Q: A loop tyrosine sits amid the site on this target, a DUF5405 domain-containing protein from Morganellaceae. The target sequence is: MTLDPKDGVYISGTAFAIQRHVDEDSKAVQWRLLQINKLARCYELVCCHSDPWLLAIELTSYHVNRVKGKGIKSLDVYRQTVDVISRRCETAINALRPETLGGALNV

The binder is a nanobody, which starts as: QVQLQESGGGLVQAGGSLRLSCKASGITLRTSQVTWYRQAPGKERELVALILINGNTLTVDSVKGRFTISRDNVQNTVYLEMNNLKPEDTAVYYCNAFDFRSLGEYWGQGTQVTVSS

Backbone model:
Amino acid sequence: MTLDPKDGVYISGTAFAIQRHVDEDSKAVQWRLLQINKLARCYELVCCHSDPWLLAIELTSYHVNRVKGKGIKSLDVYRQTVDVISRRCETAINALRPETLGGALNV
Amino acid sequence: QVQLQESGGGLVQAGGSLRLSCKASGITLRTSQVTWYRQAPGKERELVALILINGNTLTVDSVKGRFTISRDNVQNTVYLEMNNLKPEDTAVYYCNAFDFRSLGEYWGQGTQVTVSS
């Protein structure tokens, strides 16, 4: 799938992006976790939720499992991984919320 | 060959201001997400501010109201305006760009900002 850059944020240092998709008809919001496939030059849907913080959980779990898969056995490394990834997810989610649209809200 | 070049760092007294620049070649920052990071000695690299393709910006709480990120599409440059600088802002500042066309992530080499009390 192709990410529309206006509703997506790349998670730096990862192969992932978060998208806030609004259904054109129903106005329902769906948060999507996307994985970058450089060979196919596309994004692959990993999961979606109505609650974007569930995406942060998915992404942090993925990265902790990668650290474990490299044979690293350190609670400090696991804790740092969770902290870094969760903060970057929070930043991405907040950048996509309507209230951050350049502060150009008319009253 | 994609290159990001940071400039505008230096030594400044507390309360002072600096404007950092991140000039790109080989990619167009109009179609890029650009993020400023900083890293103080002995600390991990942390996000400071980002600008999305749609123009949305975000700054972290520690610099909110003091730092502003902006983009100049004519000069293919992203800026970080830093006001009311504090000694805790002392760090090497890095520009990061993710190009939605190539799906590539690129880093600059960094520029030193030193804030004296």

How do the two meet?

A: Every structure and binding effect here is computed, not measured. Numbering is sequential along each chain, with no antibody scheme. That tyrosine is the target's Tyr10, met by the binder's Gln33, Phe98 and Glu105. CDR3 also reaches the target's strands at Ile36, Arg41 and Tyr43, while CDR2 and the framework lie against helical target residues including Thr91, Asn94 and Ala95.

Q: The first step is N54G/L103F. What does it do?

A: In CDR2, Asn54 rests on the target's Lys6 and hydrogen-bonds to its backbone. In CDR3, Leu103 lies on the target's Ile36, Arg41 and Tyr43. The pair is predicted to be harmless but no help, so the start remains the running best. Gly54 makes no lasting contact, while Phe103 adds the target's Lys38 and Cys42. A loss and a gain may cancel.

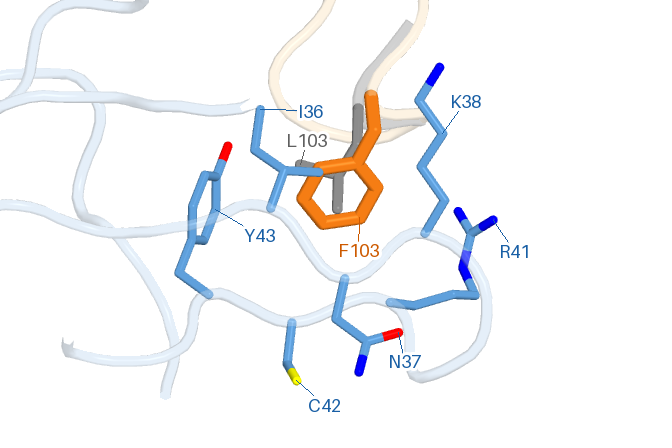
L103F, with the old side chain gray, the new one orange, and target residues including Ile36, Arg41 and Tyr43 blue. These views use one predicted model apiece and draw its polar contacts as dashes; the text goes by what most predictions agree on, which may be fewer bonds.

Q: What about L52I?

A: Leu52, in CDR2, sits against the target's Val9 and Ala95. The variant outperforms the start in silico and becomes the running best. Ile52 keeps both partners, and the binder's Leu58 now reaches the target's Thr91. Branching closer to the backbone may seat the loop better on this small nonpolar patch.

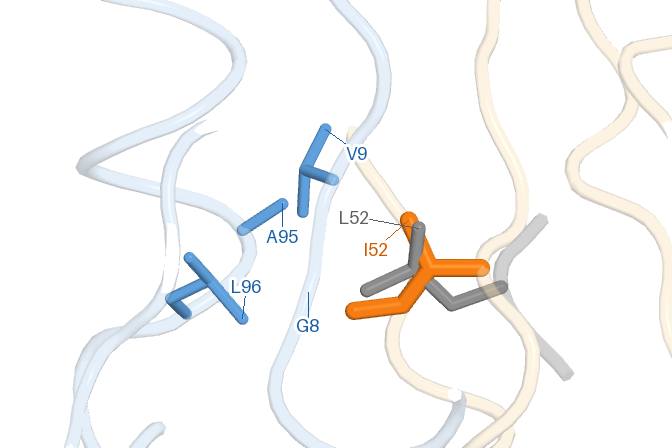
L52I beside the target's Gly8, Val9, Ala95 and Leu96.

Q: With Ile52 in place, how does Q33V fare?

A: Gln33, in CDR1, contacts the target's Val9 and Tyr10 and hydrogen-bonds to the Tyr10 backbone. The mutation is predicted to be very harmful. No reliable binding arrangement emerges, probably because valine is shorter and its side chain cannot make that bond.

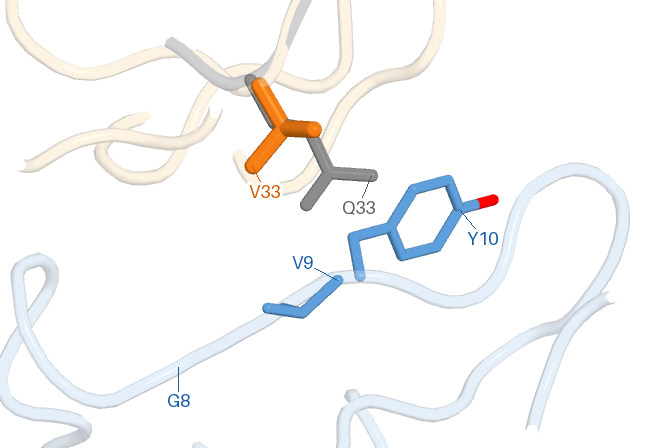
Q33V overlaid on the earlier pose, with the target's Gly8, Val9 and Tyr10.

Q: And L103D?

A: In the running best, Leu103 touches the target's Ile36, Lys38, Arg41 and Tyr43. With aspartate, the nanobody is far less likely to bind, by the model, and cannot be placed with confidence. Despite its positive charges, this patch seems to favor a side chain that covers its hydrocarbon surfaces, including the long stems of lysine and arginine.

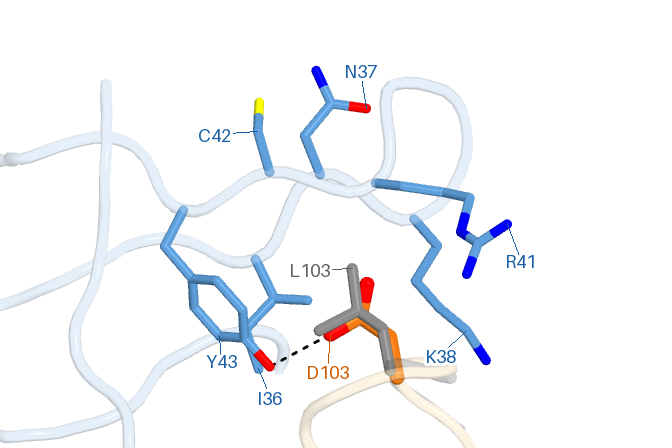
L103D among the target's Ile36, Lys38, Arg41 and Tyr43.

Q: What happens with F98G/F100Y/L103R?

A: All three lie in CDR3. Phe98 touches the target's Tyr10 and Ile36, and Leu103 covers the strand patch. Phe100 meets the target's Leu3, Pro5, Gly8 and Val9, with a backbone hydrogen bond to Tyr43. This variant is far inferior by the score and has no dependable pose. Removing a ring and bringing arginine near positive charges could both hurt, but their effects cannot be separated.

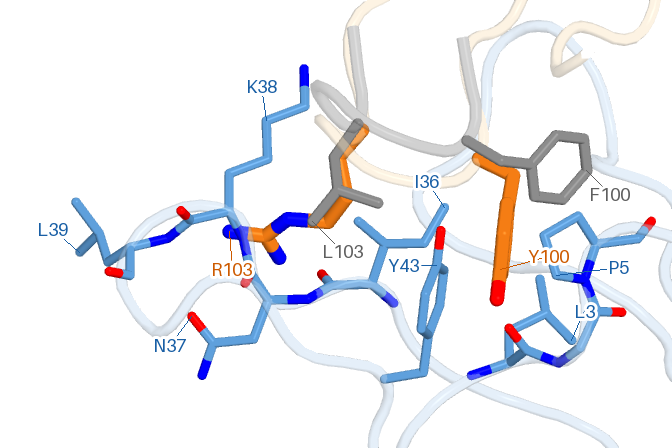
L103R and F100Y overlaid on the earlier pose, near the target's Pro5, Ile36, Lys38 and Tyr43.

Q: How about F98V alone?

A: This replaces the ring lying against the target's Tyr10 and Ile36. It is predicted to destabilize the complex greatly, leaving the binder's position uncertain. Valine is hydrophobic too, so the position appears to want more than that, perhaps a broad aromatic face.

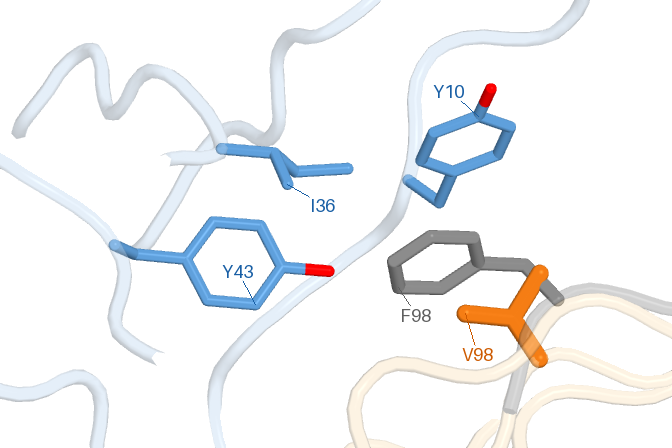
F98V beside the target's Tyr10, Ile36 and Tyr43.

Q: What does R30S/L58D do?

A: Arg30, in CDR1, has no persistent target contact, and Leu58, in CDR2, lies on the target's Thr91, Asn94 and Ala95. The pair is predicted to be helpful, and both join Ile52 in the running best. Ser30 also stays clear of the target. Asp58 still touches Thr91 and Asn94 and now hydrogen-bonds to the latter, while the binder's Leu47 and Leu50 gain the target's Arg88 and Thr91, respectively. Pairing a carboxylate with the asparagine amide is a plausible cause, though neither mutation is tested alone.

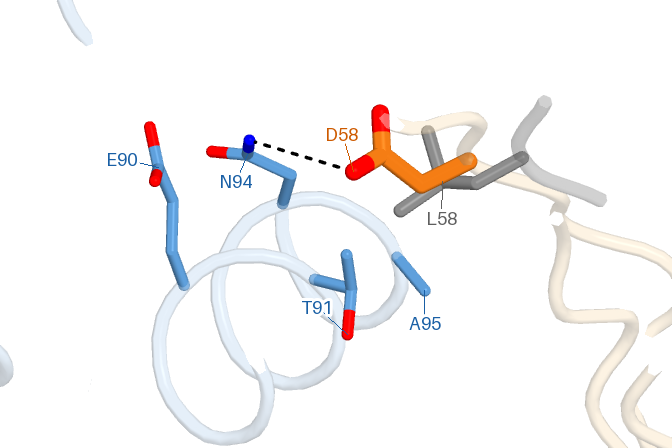
L58D beside the target's Glu90, Thr91, Asn94 and Ala95.

Q: And the step I52T/N54G/L103F?

A: Ile52 touches the target's Val9 and Ala95, Asn54 now has no stable partner, and Leu103 touches the target's Lys38, Arg41 and Tyr43. The variant is about level by the score and is not kept. Thr52 only grazes its partners, Gly54 brushes the target's Lys6, and Phe103 adds Ile36 and Cys42. The binder's Leu50, Asp58 and Phe100 gain some packing, but Asp58 loses its hydrogen bond, so the changes may offset each other.

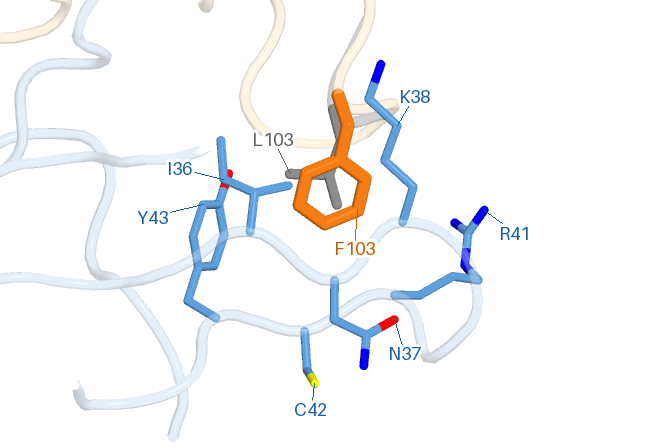
L103F among the target's Ile36, Lys38, Arg41, Cys42 and Tyr43.

Q: What of T57S?

A: Thr57, in CDR2, only skims the target's Ala95. The mutation is predicted to be harmless, and the running best stands. Serine makes the same faint contact, and the backbone of the binder's Phe100 gains a hydrogen bond to the target's Tyr43. The missing methyl group probably contributes little.

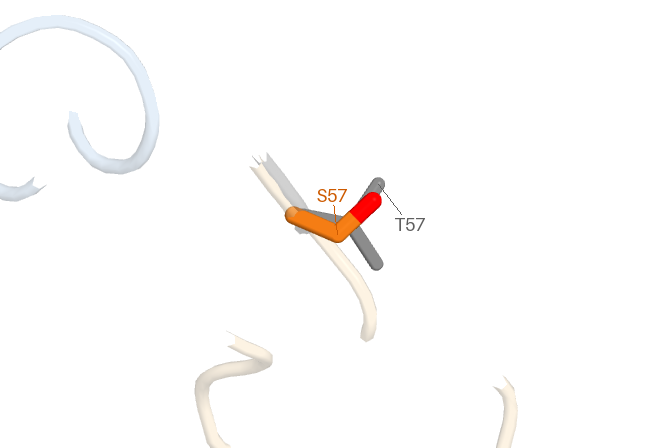
T57S, with no target residue near enough to be drawn.

Q: How does its neighbor respond to N56P?

A: Asn56 rests on the target's Ala95 and hydrogen-bonds to its backbone. The variant underperforms badly in silico. Pro56 hardly reaches Ala95, and the losses spread: the binder's Leu47 leaves the target's Arg88, Ile52 leaves Ala95, and Asp58 loses its bond to Asn94. Proline cannot donate a hydrogen bond and restricts the backbone, which may shift CDR2 off the helix.

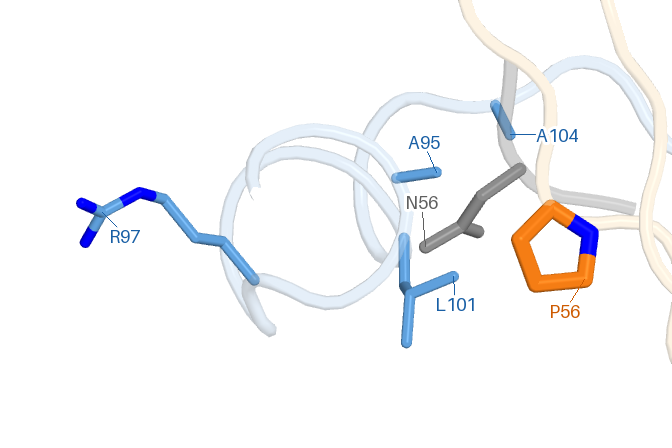
N56P near the target's Ala95, Arg97, Leu101 and Ala104.

Q: What about F98G by itself?

A: Phe98 still lies against the target's Tyr10 and Ile36. Glycine is inferior by the score, though the drop is plain rather than large. Its backbone hydrogen-bonds to Tyr10, and the binder's Asn56 and Phe100 gain bonds to the target's Arg97 and Tyr43, but Glu105 loses its bond to Tyr10. The gains apparently cannot replace the ring. The contacts do not explain why valine costs more, in an earlier background.

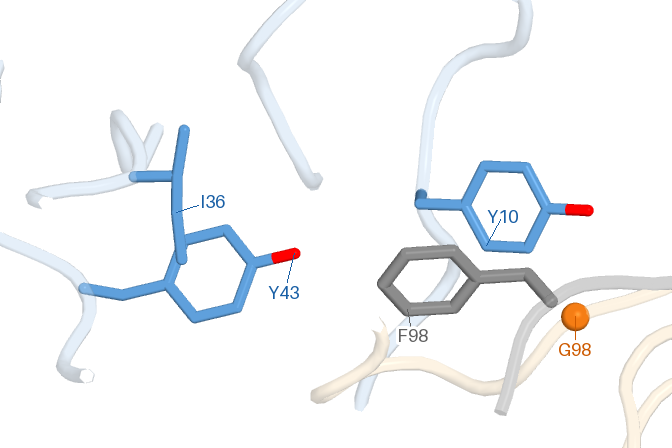
F98G beside the target's Tyr10, Ile36 and Tyr43.

Q: And L50G/F98A?

A: Leu50, in CDR2, touches the target's Thr91, and Phe98 spans the target's Tyr10 and Ile36. Together the mutations are predicted to destabilize the complex severely, and no trustworthy pose remains. Stripping nonpolar bulk from two parts of the interface is the likely cause, with each share unknown.

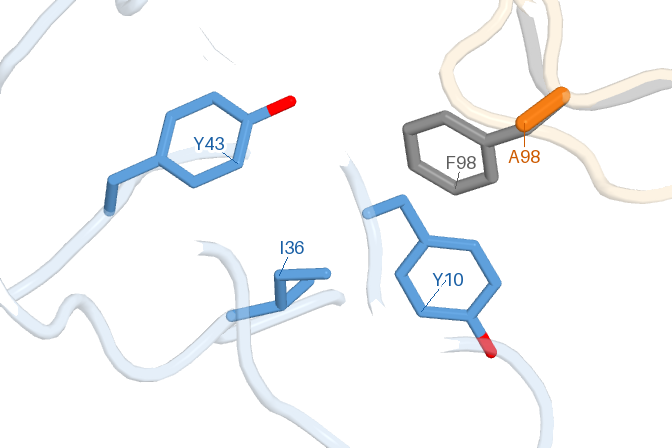
F98A overlaid on the earlier pose, with the target's Tyr10, Ile36 and Tyr43.

Q: What comes of F100K/E105P?

A: Phe100 covers the target's Pro5, Gly8 and Val9. Glu105, also in CDR3, leans on the target's Tyr10 and hydrogen-bonds to it and Ser12. By the model, this variant is much less likely to bind, and its placement is unresolved. Proline would remove those bonds and might bend the loop, although the lysine could also contribute.

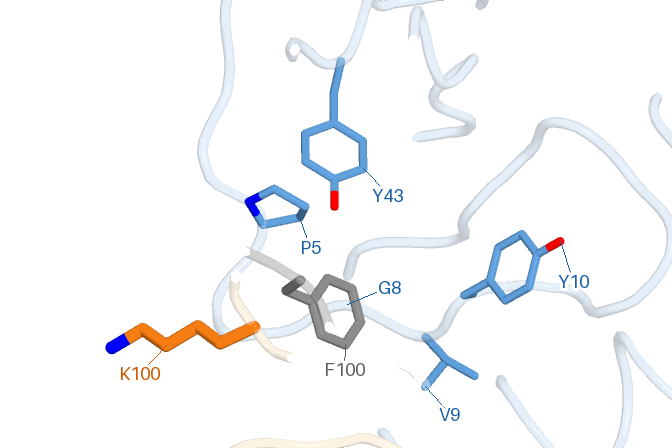
F100K overlaid on the earlier pose, near the target's Pro5, Gly8 and Val9.

Q: How does F100G do?

A: It takes the whole ring away from the target's Pro5, Gly8 and Val9. This is predicted to be harmless, though the running best stays unchanged. Gly100 merely brushes Pro5, so the ring seems to add little despite its contacts. Touching the target does not by itself make a residue important.

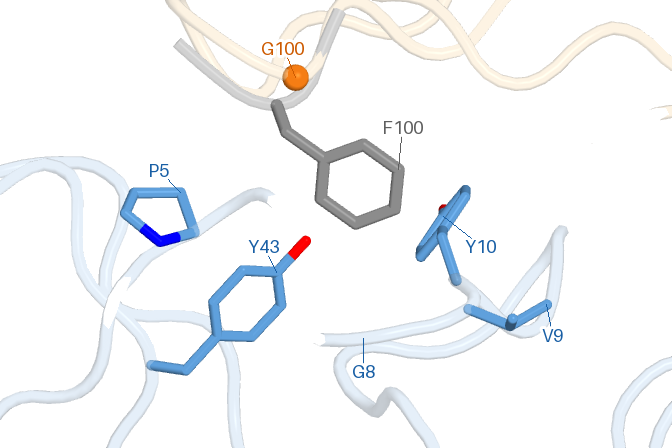
F100G near the target's Pro5, Gly8, Val9 and Tyr10.

Q: And F100N/E105Y?

A: Phe100 has those same partners, and Glu105 bonds to the target's Tyr10 and Ser12. The pair underperforms by a wide margin in silico. Asn100 just grazes the target's Pro5 and Tyr43, while Tyr105 lies against Tyr10 and Ser12 without either hydrogen bond. Since position 100 tolerates losing its ring, suspicion falls on E105Y, but no variant isolates it.

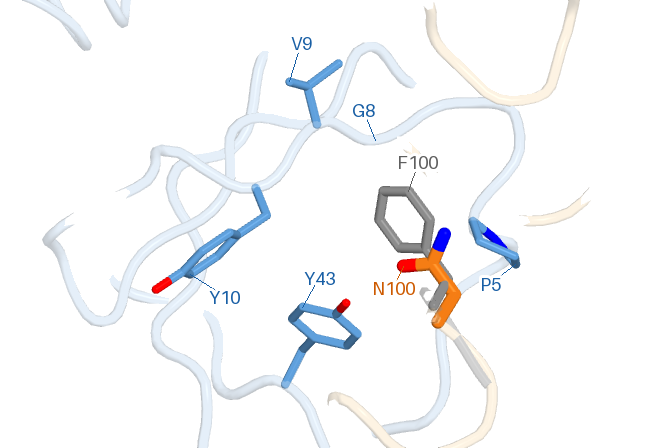
F100N near the target's Pro5, Val9 and Tyr43.

Q: What does I53T/F100S/L103F do?

A: Ile53, in CDR2, currently makes no consistent contact. Phe100 covers the target's Pro5, Gly8 and Val9, and Leu103 its Lys38, Arg41 and Tyr43. The variant is superior by the score and becomes the running best. Thr53 hydrogen-bonds to the backbone of the target's Lys6, Ser100 skims Pro5, and Phe103 extends to the target's Pro5, Ile36 and Cys42. The new bond may help, and the small serine may leave room for the larger ring. Earlier combinations with L103F are neutral, so credit stays with the set.

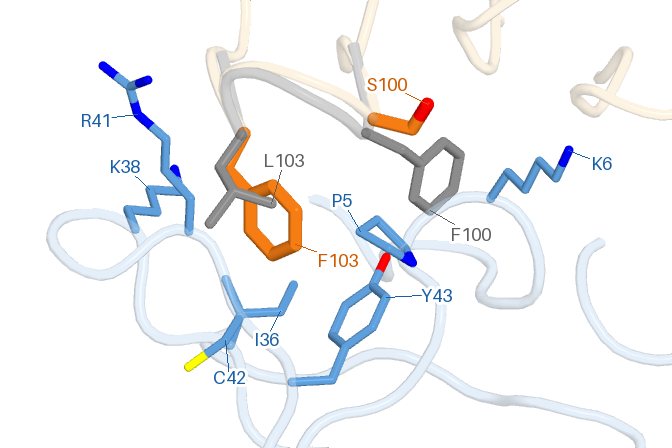
L103F and F100S with the target's Pro5, Ile36, Lys38, Arg41 and Tyr43.

Q: From there, what about F98L/S102V/F103N?

A: Phe98 touches the target's Tyr10, Ser102 lightly meets the target's Lys38 and Arg41, and Phe103 covers the strand patch and Pro5. This step is predicted to be strongly harmful, with no credible pose. Losing both CDR3 rings, one to a small polar amide, is a likely reason, though an effect of the valine cannot be excluded.

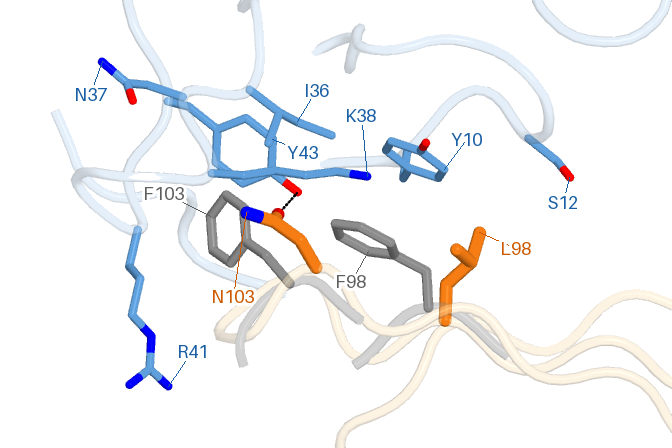
F103N and F98L with the target's Tyr10, Ile36, Lys38, Arg41 and Tyr43.

Q: And Q33E/F103W?

A: Gln33 touches the target's Val9 and Tyr10 and bonds to the Tyr10 backbone, while Phe103 spreads over the strand patch. The variant is far less likely to bind, by the model, and finds no settled position. Glutamate lacks glutamine's hydrogen-bond donor, and tryptophan may be too bulky. Either could be responsible.

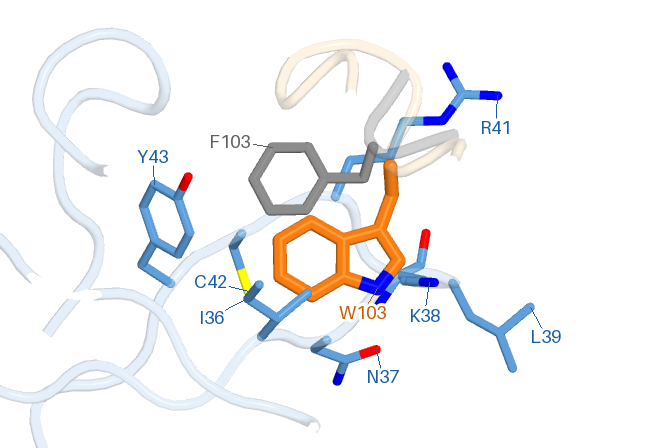
F103W overlaid on the earlier pose, among the target's Ile36, Lys38, Arg41 and Tyr43.

Q: Where does that leave the design?

A: The overall best carries R30S/L52I/I53T/L58D/F100S/L103F. It far outperforms the start in silico, and its interface is predicted with confidence. Its sequence is: QVQLQESGGGLVQAGGSLRLSCKASGITLSTSQVTWYRQAPGKERELVALIITNGNTDTVDSVKGRFTISRDNVQNTVYLEMNNLKPEDTAVYYCNAFDSRSFGEYWGQGTQVTVSS

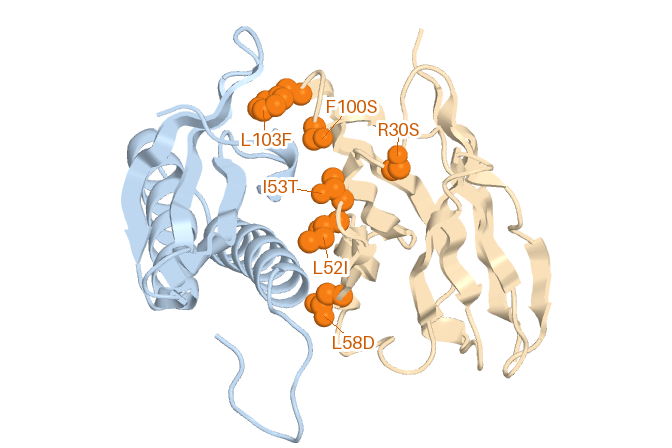
The whole final complex, with the target pale blue, the binder pale orange, and side chains that differ from the start as orange spheres.

Q: What does this target want from a binder?

A: The predictions favor surrounding the target's Tyr10 with three kinds of binder side chain: an amide at 33 for its backbone, an aromatic ring at 98, and probably a carboxylate at 105 to bond with it and Ser12. On the target's strands they favor a hydrophobic residue at binder position 103, leucine or phenylalanine, despite the nearby positive charges.

In CDR2 they favor Ile52 on the target's Val9 and Ala95, with polar residues around it. The binder's Thr53 and Asn56 bond to the target's backbone, and Asp58 to its Asn94, although Thr53 and Asp58 are supported only in combinations. Binder position 100 can be small, and 57 accepts serine.

The predictions argue against valine at 33, proline at 56, smaller residues at 98 and aspartate at 103. Less certainly, because other mutations come with them, they also argue against replacing Glu105 or putting arginine, asparagine or tryptophan at 103.